Interviewer: The target is D-ribose pyranase from Thermotoga petrophila, with this sequence: MKRVGILNSTISEMVANMGHTDMLAIVDMGFPIPDGAKKVDLVVDKGKPGLLEVVEVILKELEVEKIILAEEMNEKNPETRDLLINLVGKNNSNVKIEFVPHEEFKKISRTSKGFVRTGADRPYSNVILVSGVIF

The starting minibinder is: SRLEYLLRRLRPYRHIRDDEALARRIDEVFREIIRNTRPGSREYYAYRYMYNQFKDPELRQRLYRRVRQQ

Modelled complex:
Amino acid sequence: MKRVGILNSTISEMVANMGHTDMLAIVDMGFPIPDGAKKVDLVVDKGKPGLLEVVEVILKELEVEKIILAEEMNEKNPETRDLLINLVGKNNSNVKIEFVPHEEFKKISRTSKGFVRTGADRPYSNVILVSGVIF
Amino acid sequence: SRLEYLLRRLRPYRHIRDDEALARRIDEVFREIIRNTRPGSREYYAYRYMYNQFKDPELRQRLYRRVRQQ
């Protein structure tokens, strides 16, 4: 029935309810999602779905003005970092990139509107997407 | 685009100088557009996302400017 955009209805609902500067956390399979948090669990197997393919779909509908990444990603997973920054930058060339220690990343993520759990299994394959503006 | 469609639907109101009066028309147009979408469709969620941004006072002002500059 849906033809283009985010086909997952729960994720579509999450995005539709986000206002400016609201956050959506896209996390790897091991990330400690808080009890009671709004969560969409997409994992079907190790590495499936990957972080980048999930983010790419979400960017079809979510305007992103900033992303937040763990500082540890710079040393431990620079390949995913680079691909992710490139993906988001193609969507918004003015996107801001913020790095924080992973412990701070976890604290910030607790204020997100929701979590999307991916099958990503590379170190620190997590990103917080901060909603920008359409107008 | 969806923004272009919204702006076209709002073009008749481009001369409204009173912000609250314009906001009422914008609310009406958003509600009409969303009502005419199929619930659960891409358009349903996309226009809801756009309308939710209109709740932010700064973004209200930006949309007023876009409408008035048509």

Designer: All the structures and binding effects we discuss are inferred by computation, and none has been measured.

Interviewer: What does L59A do, in the binder's fourth helix?

Designer: It scores above the starting sequence and becomes the working design. Alanine still rests against the target's V133 and F135, as leucine does. Binder D56 gains a hydrogen bond to target H20, binder L3 reaches target I134, and binder N52 moves its hydrogen bonding from the target backbone at N17 and M18 to A16. The smaller side chain may let the neighboring residues settle more comfortably.

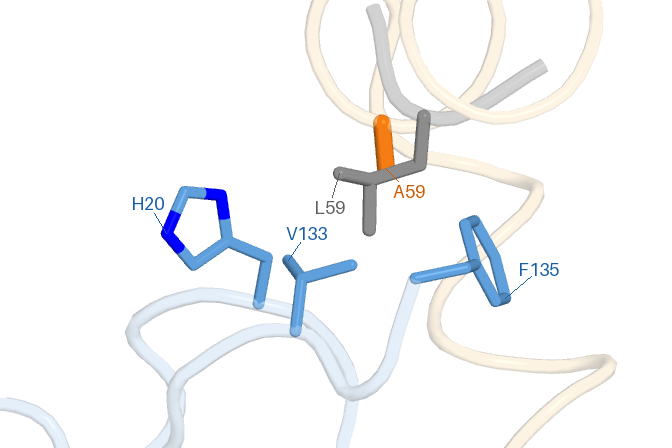
L59A beside target H20, V133 and F135, with the old side chain gray, the new one orange and target residues blue. Dashes in these pictures mark polar contacts in a single prediction; a bond that most other predictions lack is treated as absent in the text.

Interviewer: How about R42E+A59W?

Designer: That mutant is predicted to bind far worse. In the working design, R42 on helix 3 forms a salt bridge with target E61 and lies against target V4 and G5. The mutant cannot be placed reliably, so its contacts are unknown. Tryptophan may be too large for the space alanine occupies, but the effects of the two edits cannot be separated.

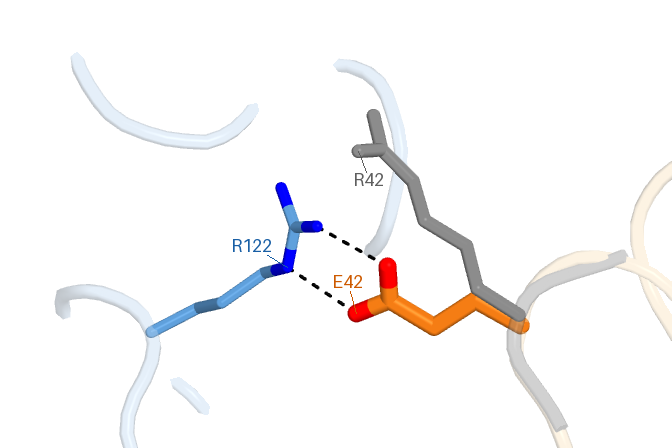
R42E with target R122, the earlier binder superposed on the mutant.

Interviewer: What happens with R48I+F54Y, both on helix 3?

Designer: The pair is computed to be unfavorable. Binder R48 makes a salt bridge with target E13, hydrogen bonds to target N17 and touches target A16. Isoleucine keeps only the A16 contact. At binder position 54, tyrosine leans on target F135, which phenylalanine only grazes. The lost polar contacts are a plausible cause, though either edit could contribute.

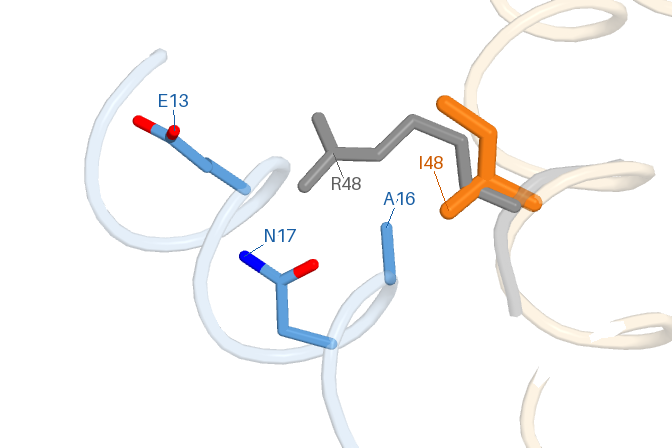
R48I beside target E13, A16 and N17.

Interviewer: And M50R, on the same helix?

Designer: It scores far below the working design. Methionine sits against the target's I134 and F135. Arginine keeps those contacts and adds a salt bridge to target E61, but binder L3 loses touch with both hydrophobic residues. I infer that the salt bridge does not repay the cost of putting a charge into this nonpolar cluster.

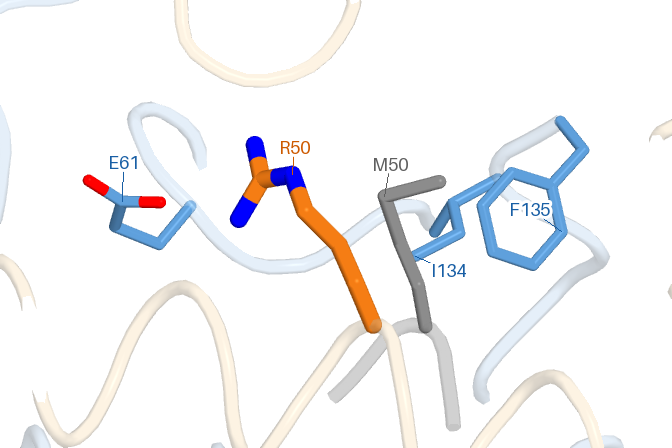
M50R with target E61, I134 and F135.

Interviewer: Where does N52R+A59M land?

Designer: Far below the working design. Binder N52, on helix 3, hydrogen bonds to the backbone of target A16 and touches target N17, while A59 meets target V133 and F135. No dependable bound arrangement emerges for the mutant. Both edits lengthen a side chain at the interface, so crowding is possible at either site.

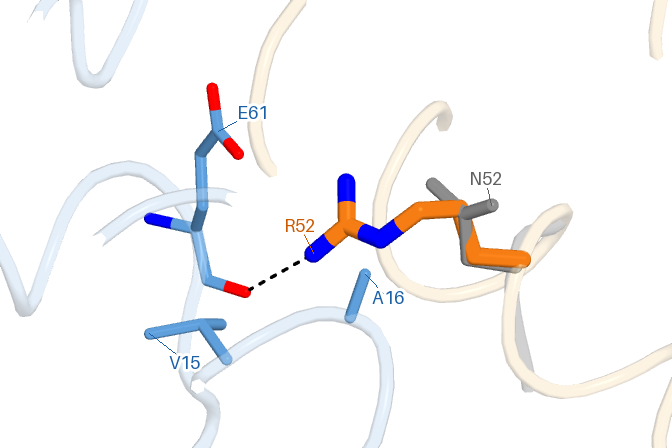
N52R near target V15, A16 and E61, the earlier binder superposed on the mutant.

Interviewer: What about R48L alone?

Designer: It is predicted to bind worse. Like isoleucine, leucine holds on to target A16 but gives up the salt bridge to target E13 and the hydrogen bond to target N17. With no second edit involved, this is better evidence that the site favors arginine's charged, hydrogen-bonding tip as well as its hydrocarbon stem.

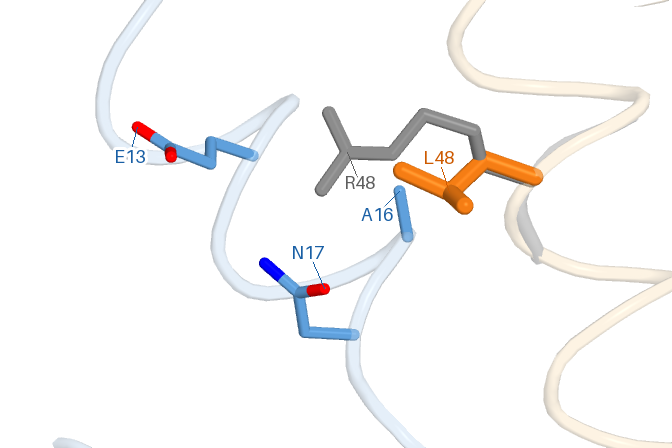
R48L beside target E13, A16 and N17.

Interviewer: How does M50L fare?

Designer: The edit is computed to be unfavorable. Leucine touches target I134 and F135, just as methionine does. Elsewhere, binder Q53 loses its hydrogen bond to the backbone of target G132, while binder R66 gains one to that of target F135. Being hydrophobic seems insufficient here, and methionine's flexible, unbranched shape may fit better.

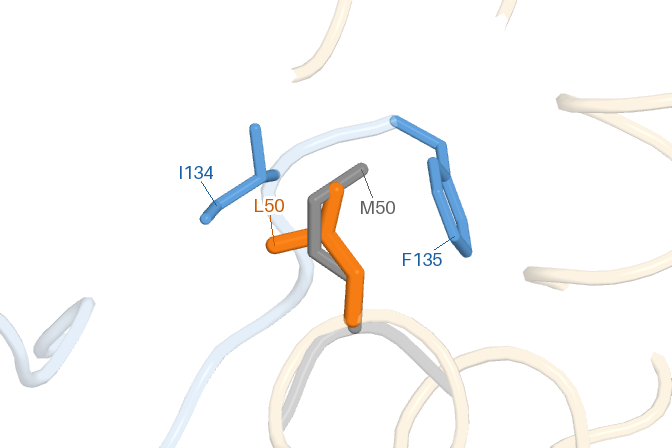
M50L against target I134 and F135.

Interviewer: What comes of R2Y+R9Q, on helix 1?

Designer: This mutant is predicted to bind better, and both edits join L59A in the working design. Binder R2 gives up a salt bridge with target E61, and tyrosine makes no lasting contact in its place. Position 9 has none before or after. Meanwhile, binder R42 and Y45 pick up target K2, and R42 gains a hydrogen bond to the backbone of target K60 while leaving target G5. The benefit may be indirect, and neither edit can be credited alone.

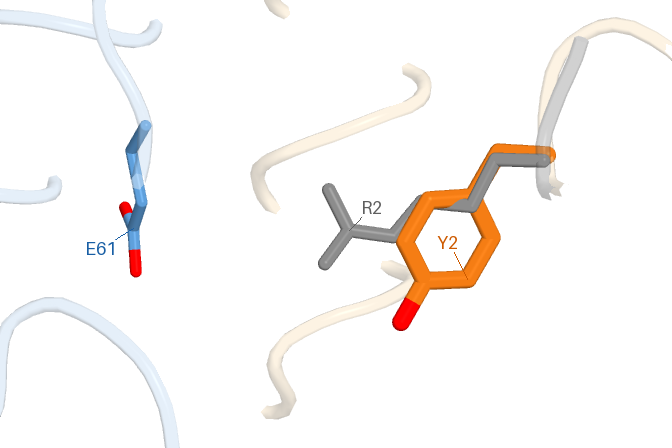
R2Y with target E61.

Interviewer: And R62I, on helix 4?

Designer: It scores below the working design. Arginine spans target V133 and F135, whereas isoleucine reaches only F135. Farther away, binder R42 loses its salt bridge with target E61 and its contact with target K2, though it regains target G5. A long side chain may be needed to cover this end of the target chain.

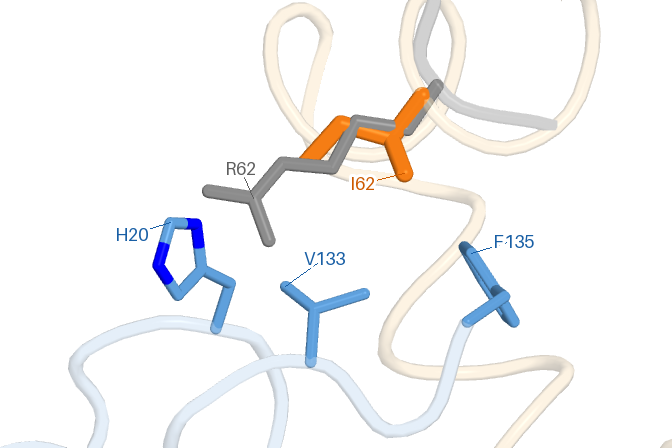
R62I near target H20, V133 and F135.

Interviewer: What does R38I do?

Designer: It scores about level with the working design and is not kept. Binder R38 sits in a loop and only brushes target M1, and isoleucine finds no stable partner on the target. Binder A59 also loses contact with target F135, without an evident cost.

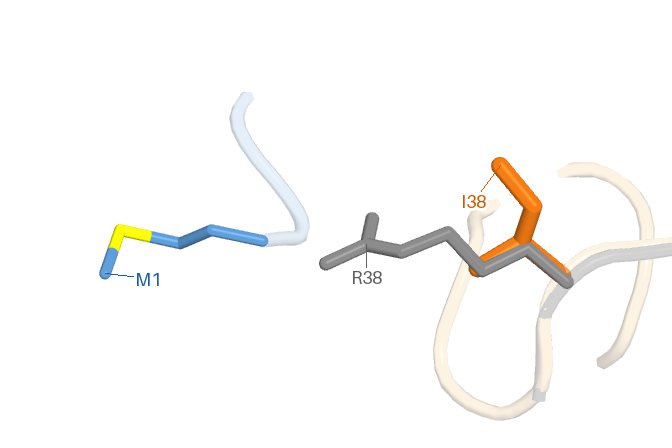
R38I with target M1.

Interviewer: How does A59Y turn out?

Designer: It is computed to be strongly unfavorable. Alanine fits against target V133 and F135, but with tyrosine the binder's placement becomes too uncertain to read contacts from. Since alanine also scores above leucine, I infer that there is little room here. The tryptophan and methionine mutants agree with that, although each carries a second edit.

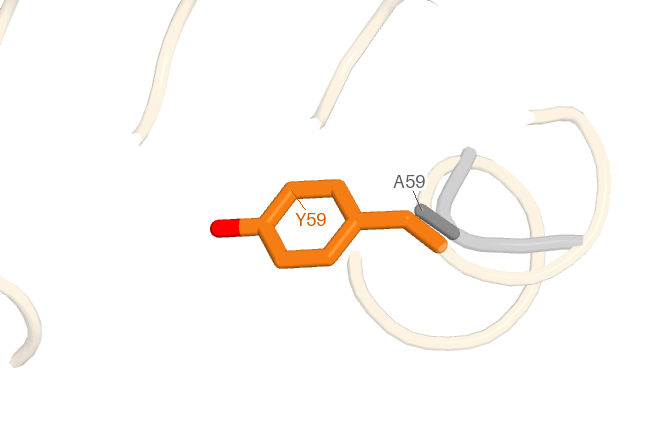
A59Y, with the earlier binder superposed on the mutant.

Interviewer: What about R42D?

Designer: It scores slightly above the working design and is carried forward. Arginine touches the target's K2 and V4, bonds to its K60 backbone and pairs with its E61. Aspartate instead forms a salt bridge with target K2 and hydrogen bonds to the backbone of target R3 and V4, lying against that whole stretch. A short carboxylate is well suited to accepting bonds from backbone amides. It also sits near the negative charge of target E61, which may limit the gain. So negative charge alone is unlikely to explain the result for R42E+A59W.

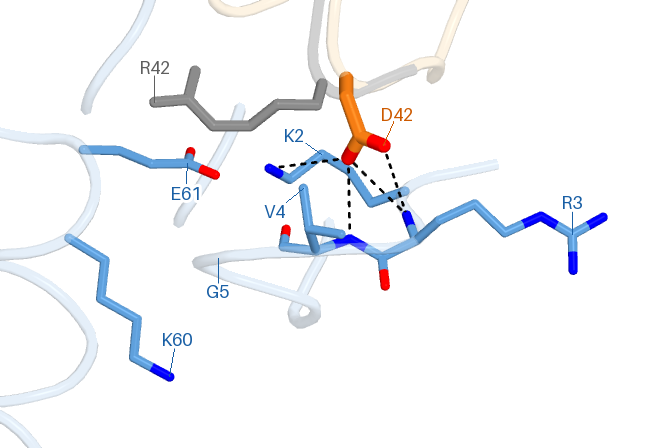
R42D among target K2, R3, V4, G5, K60 and E61.

Interviewer: And R38E?

Designer: Predicted binding is essentially unchanged, so the working design keeps R38. That arginine now lies near the like charge of target R3, while glutamate merely skims target M1. Removing a possible repulsion brings no clear benefit. With positive, negative and hydrophobic residues faring alike, this side chain appears to matter little.

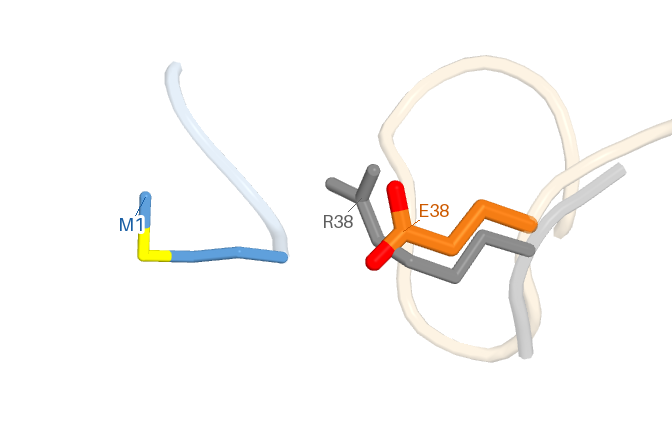
R38E with target M1.

Interviewer: What is the result for R48Y+R66F?

Designer: That mutant is predicted to bind far worse. In the working design, R48 engages target E13, A16 and N17, and R66 on helix 4 lies against target F135. The mutant docks differently, with neither aromatic ring in sustained contact with the target. Losing R48 fits the earlier pattern, but the share due to R66F is unknown.

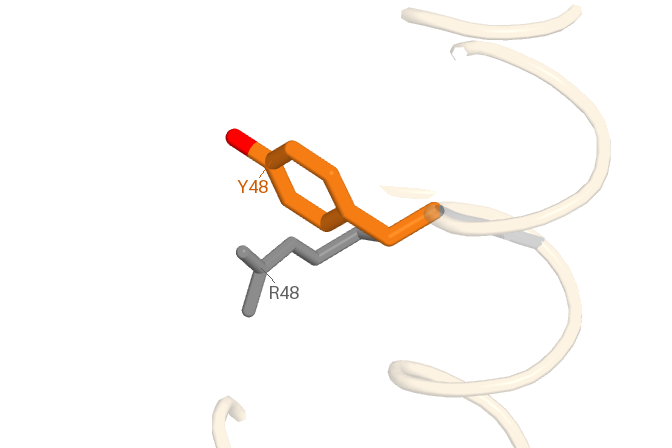
R48Y, with the earlier binder superposed on the mutant.

Interviewer: How does M50W compare?

Designer: It scores far below the working design. Methionine's contacts with target I134 and F135 disappear, the binder takes up another position, and tryptophan finds no consistent target partner. The large, rigid ring probably cannot fit where the slender methionine does.

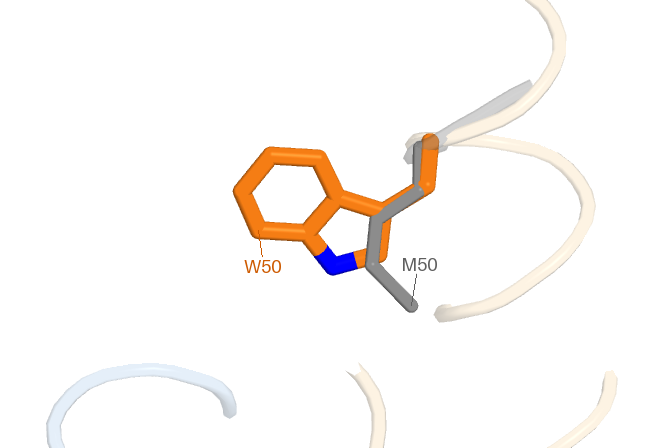
M50W, with the earlier binder superposed on the mutant.

Interviewer: What happens with R66K?

Designer: The edit is computed to be unfavorable. Lysine preserves both the positive charge and the contact with target F135, although binder R62 loses touch with target V133. Arginine's flat guanidinium group may suit the aromatic ring better, but the contacts do not clearly explain the result.

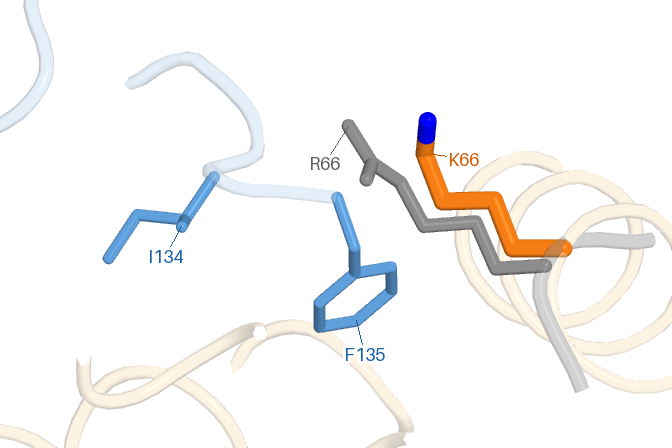
R66K near target I134 and F135.

Interviewer: And G40L, in the loop before helix 3?

Designer: It is predicted to bind worse. Both glycine and leucine make backbone-to-backbone hydrogen bonds with target M1 and K2, and binder Q53 even gains a contact with target I134. Nothing there accounts for the drop. One possibility is that the loop needs backbone angles that glycine adopts more easily.

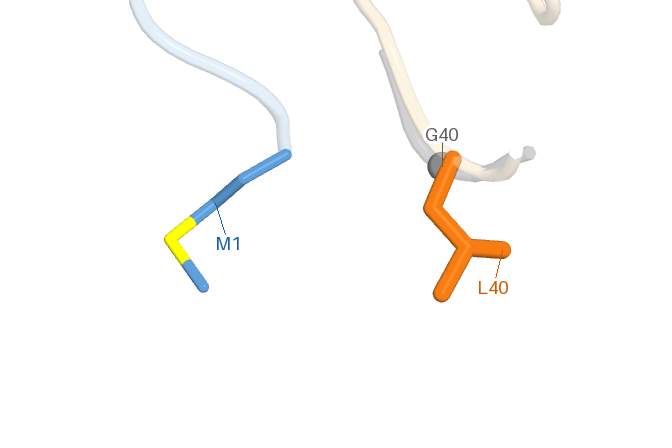
G40L with target M1.

Interviewer: What does D42P do?

Designer: It scores below the working design, so aspartate stays. Proline still touches target K2 and V4, but it has no carboxylate for the salt bridge to K2 or the hydrogen bonds to the target backbone at R3 and V4. Binder Y49 also loses target V15. This suggests that polar contacts matter at position 42, though proline's rigidity could also play a part.

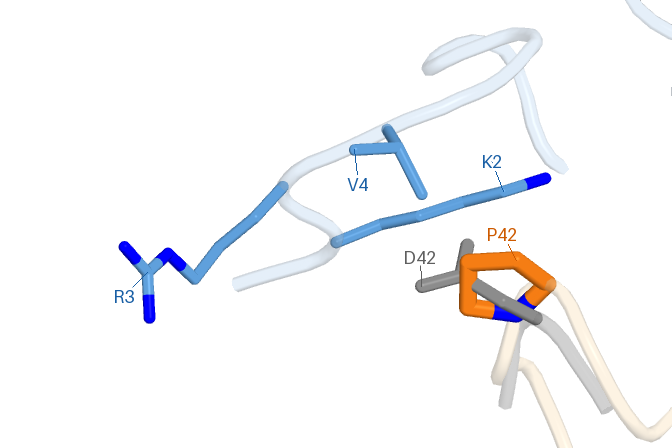
D42P beside target K2, R3 and V4.

Interviewer: Which design comes out best overall?

Designer: The one carrying R2Y+R9Q+R42D+L59A. It is predicted to bind far better than the starting design, and its interface is modelled with confidence.

Its sequence is: SYLEYLLRQLRPYRHIRDDEALARRIDEVFREIIRNTRPGSDEYYAYRYMYNQFKDPEARQRLYRRVRQQ

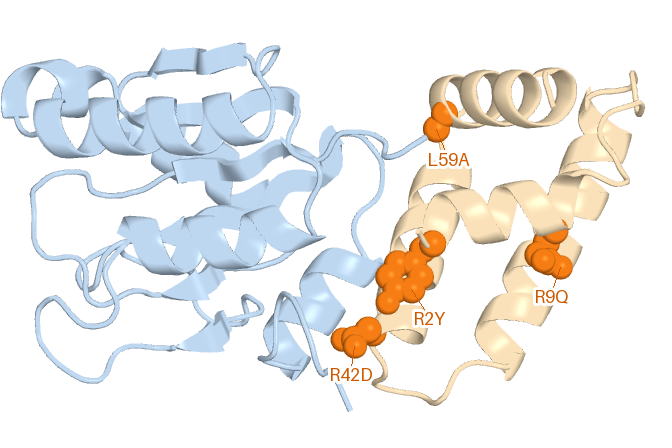
The whole final complex, with the target pale blue, the binder pale orange and side chains that differ from the start as orange spheres.

Interviewer: So what does this target want from a binder?

Designer: The predictions favor a close fit around the target's hydrophobic V133, I134 and F135. On the binder, that means flexible methionine at 50, small alanine at 59 and long arginines at 62 and 66, supported by L3, Q53 and L63.

They also favor matched polar contacts around that patch. Arginine at binder position 48 serves target E13 and N17. Aspartate at 42 has a slight edge over arginine and engages target K2 and the adjacent backbone, with glycine preferred at binder position 40. In the modelled complex, binder Y45 lies along target S12, E13 and A16, and binder Y49 nestles among target V15, M18, L62 and I134 while hydrogen bonding to target S131 and the E63 backbone. Binder N52, Q53 and D56 add further hydrogen bonds. Those residues, the two tyrosines, L3 and L63 are never edited alone, so their importance is inferred from the structure.

The predictions disfavor bulk at binder position 59, arginine, leucine or tryptophan at 50, a hydrophobic replacement at 48 and proline at 42. Isoleucine at 62 and even lysine at 66 also carry a predicted cost, whereas position 38 appears tolerant.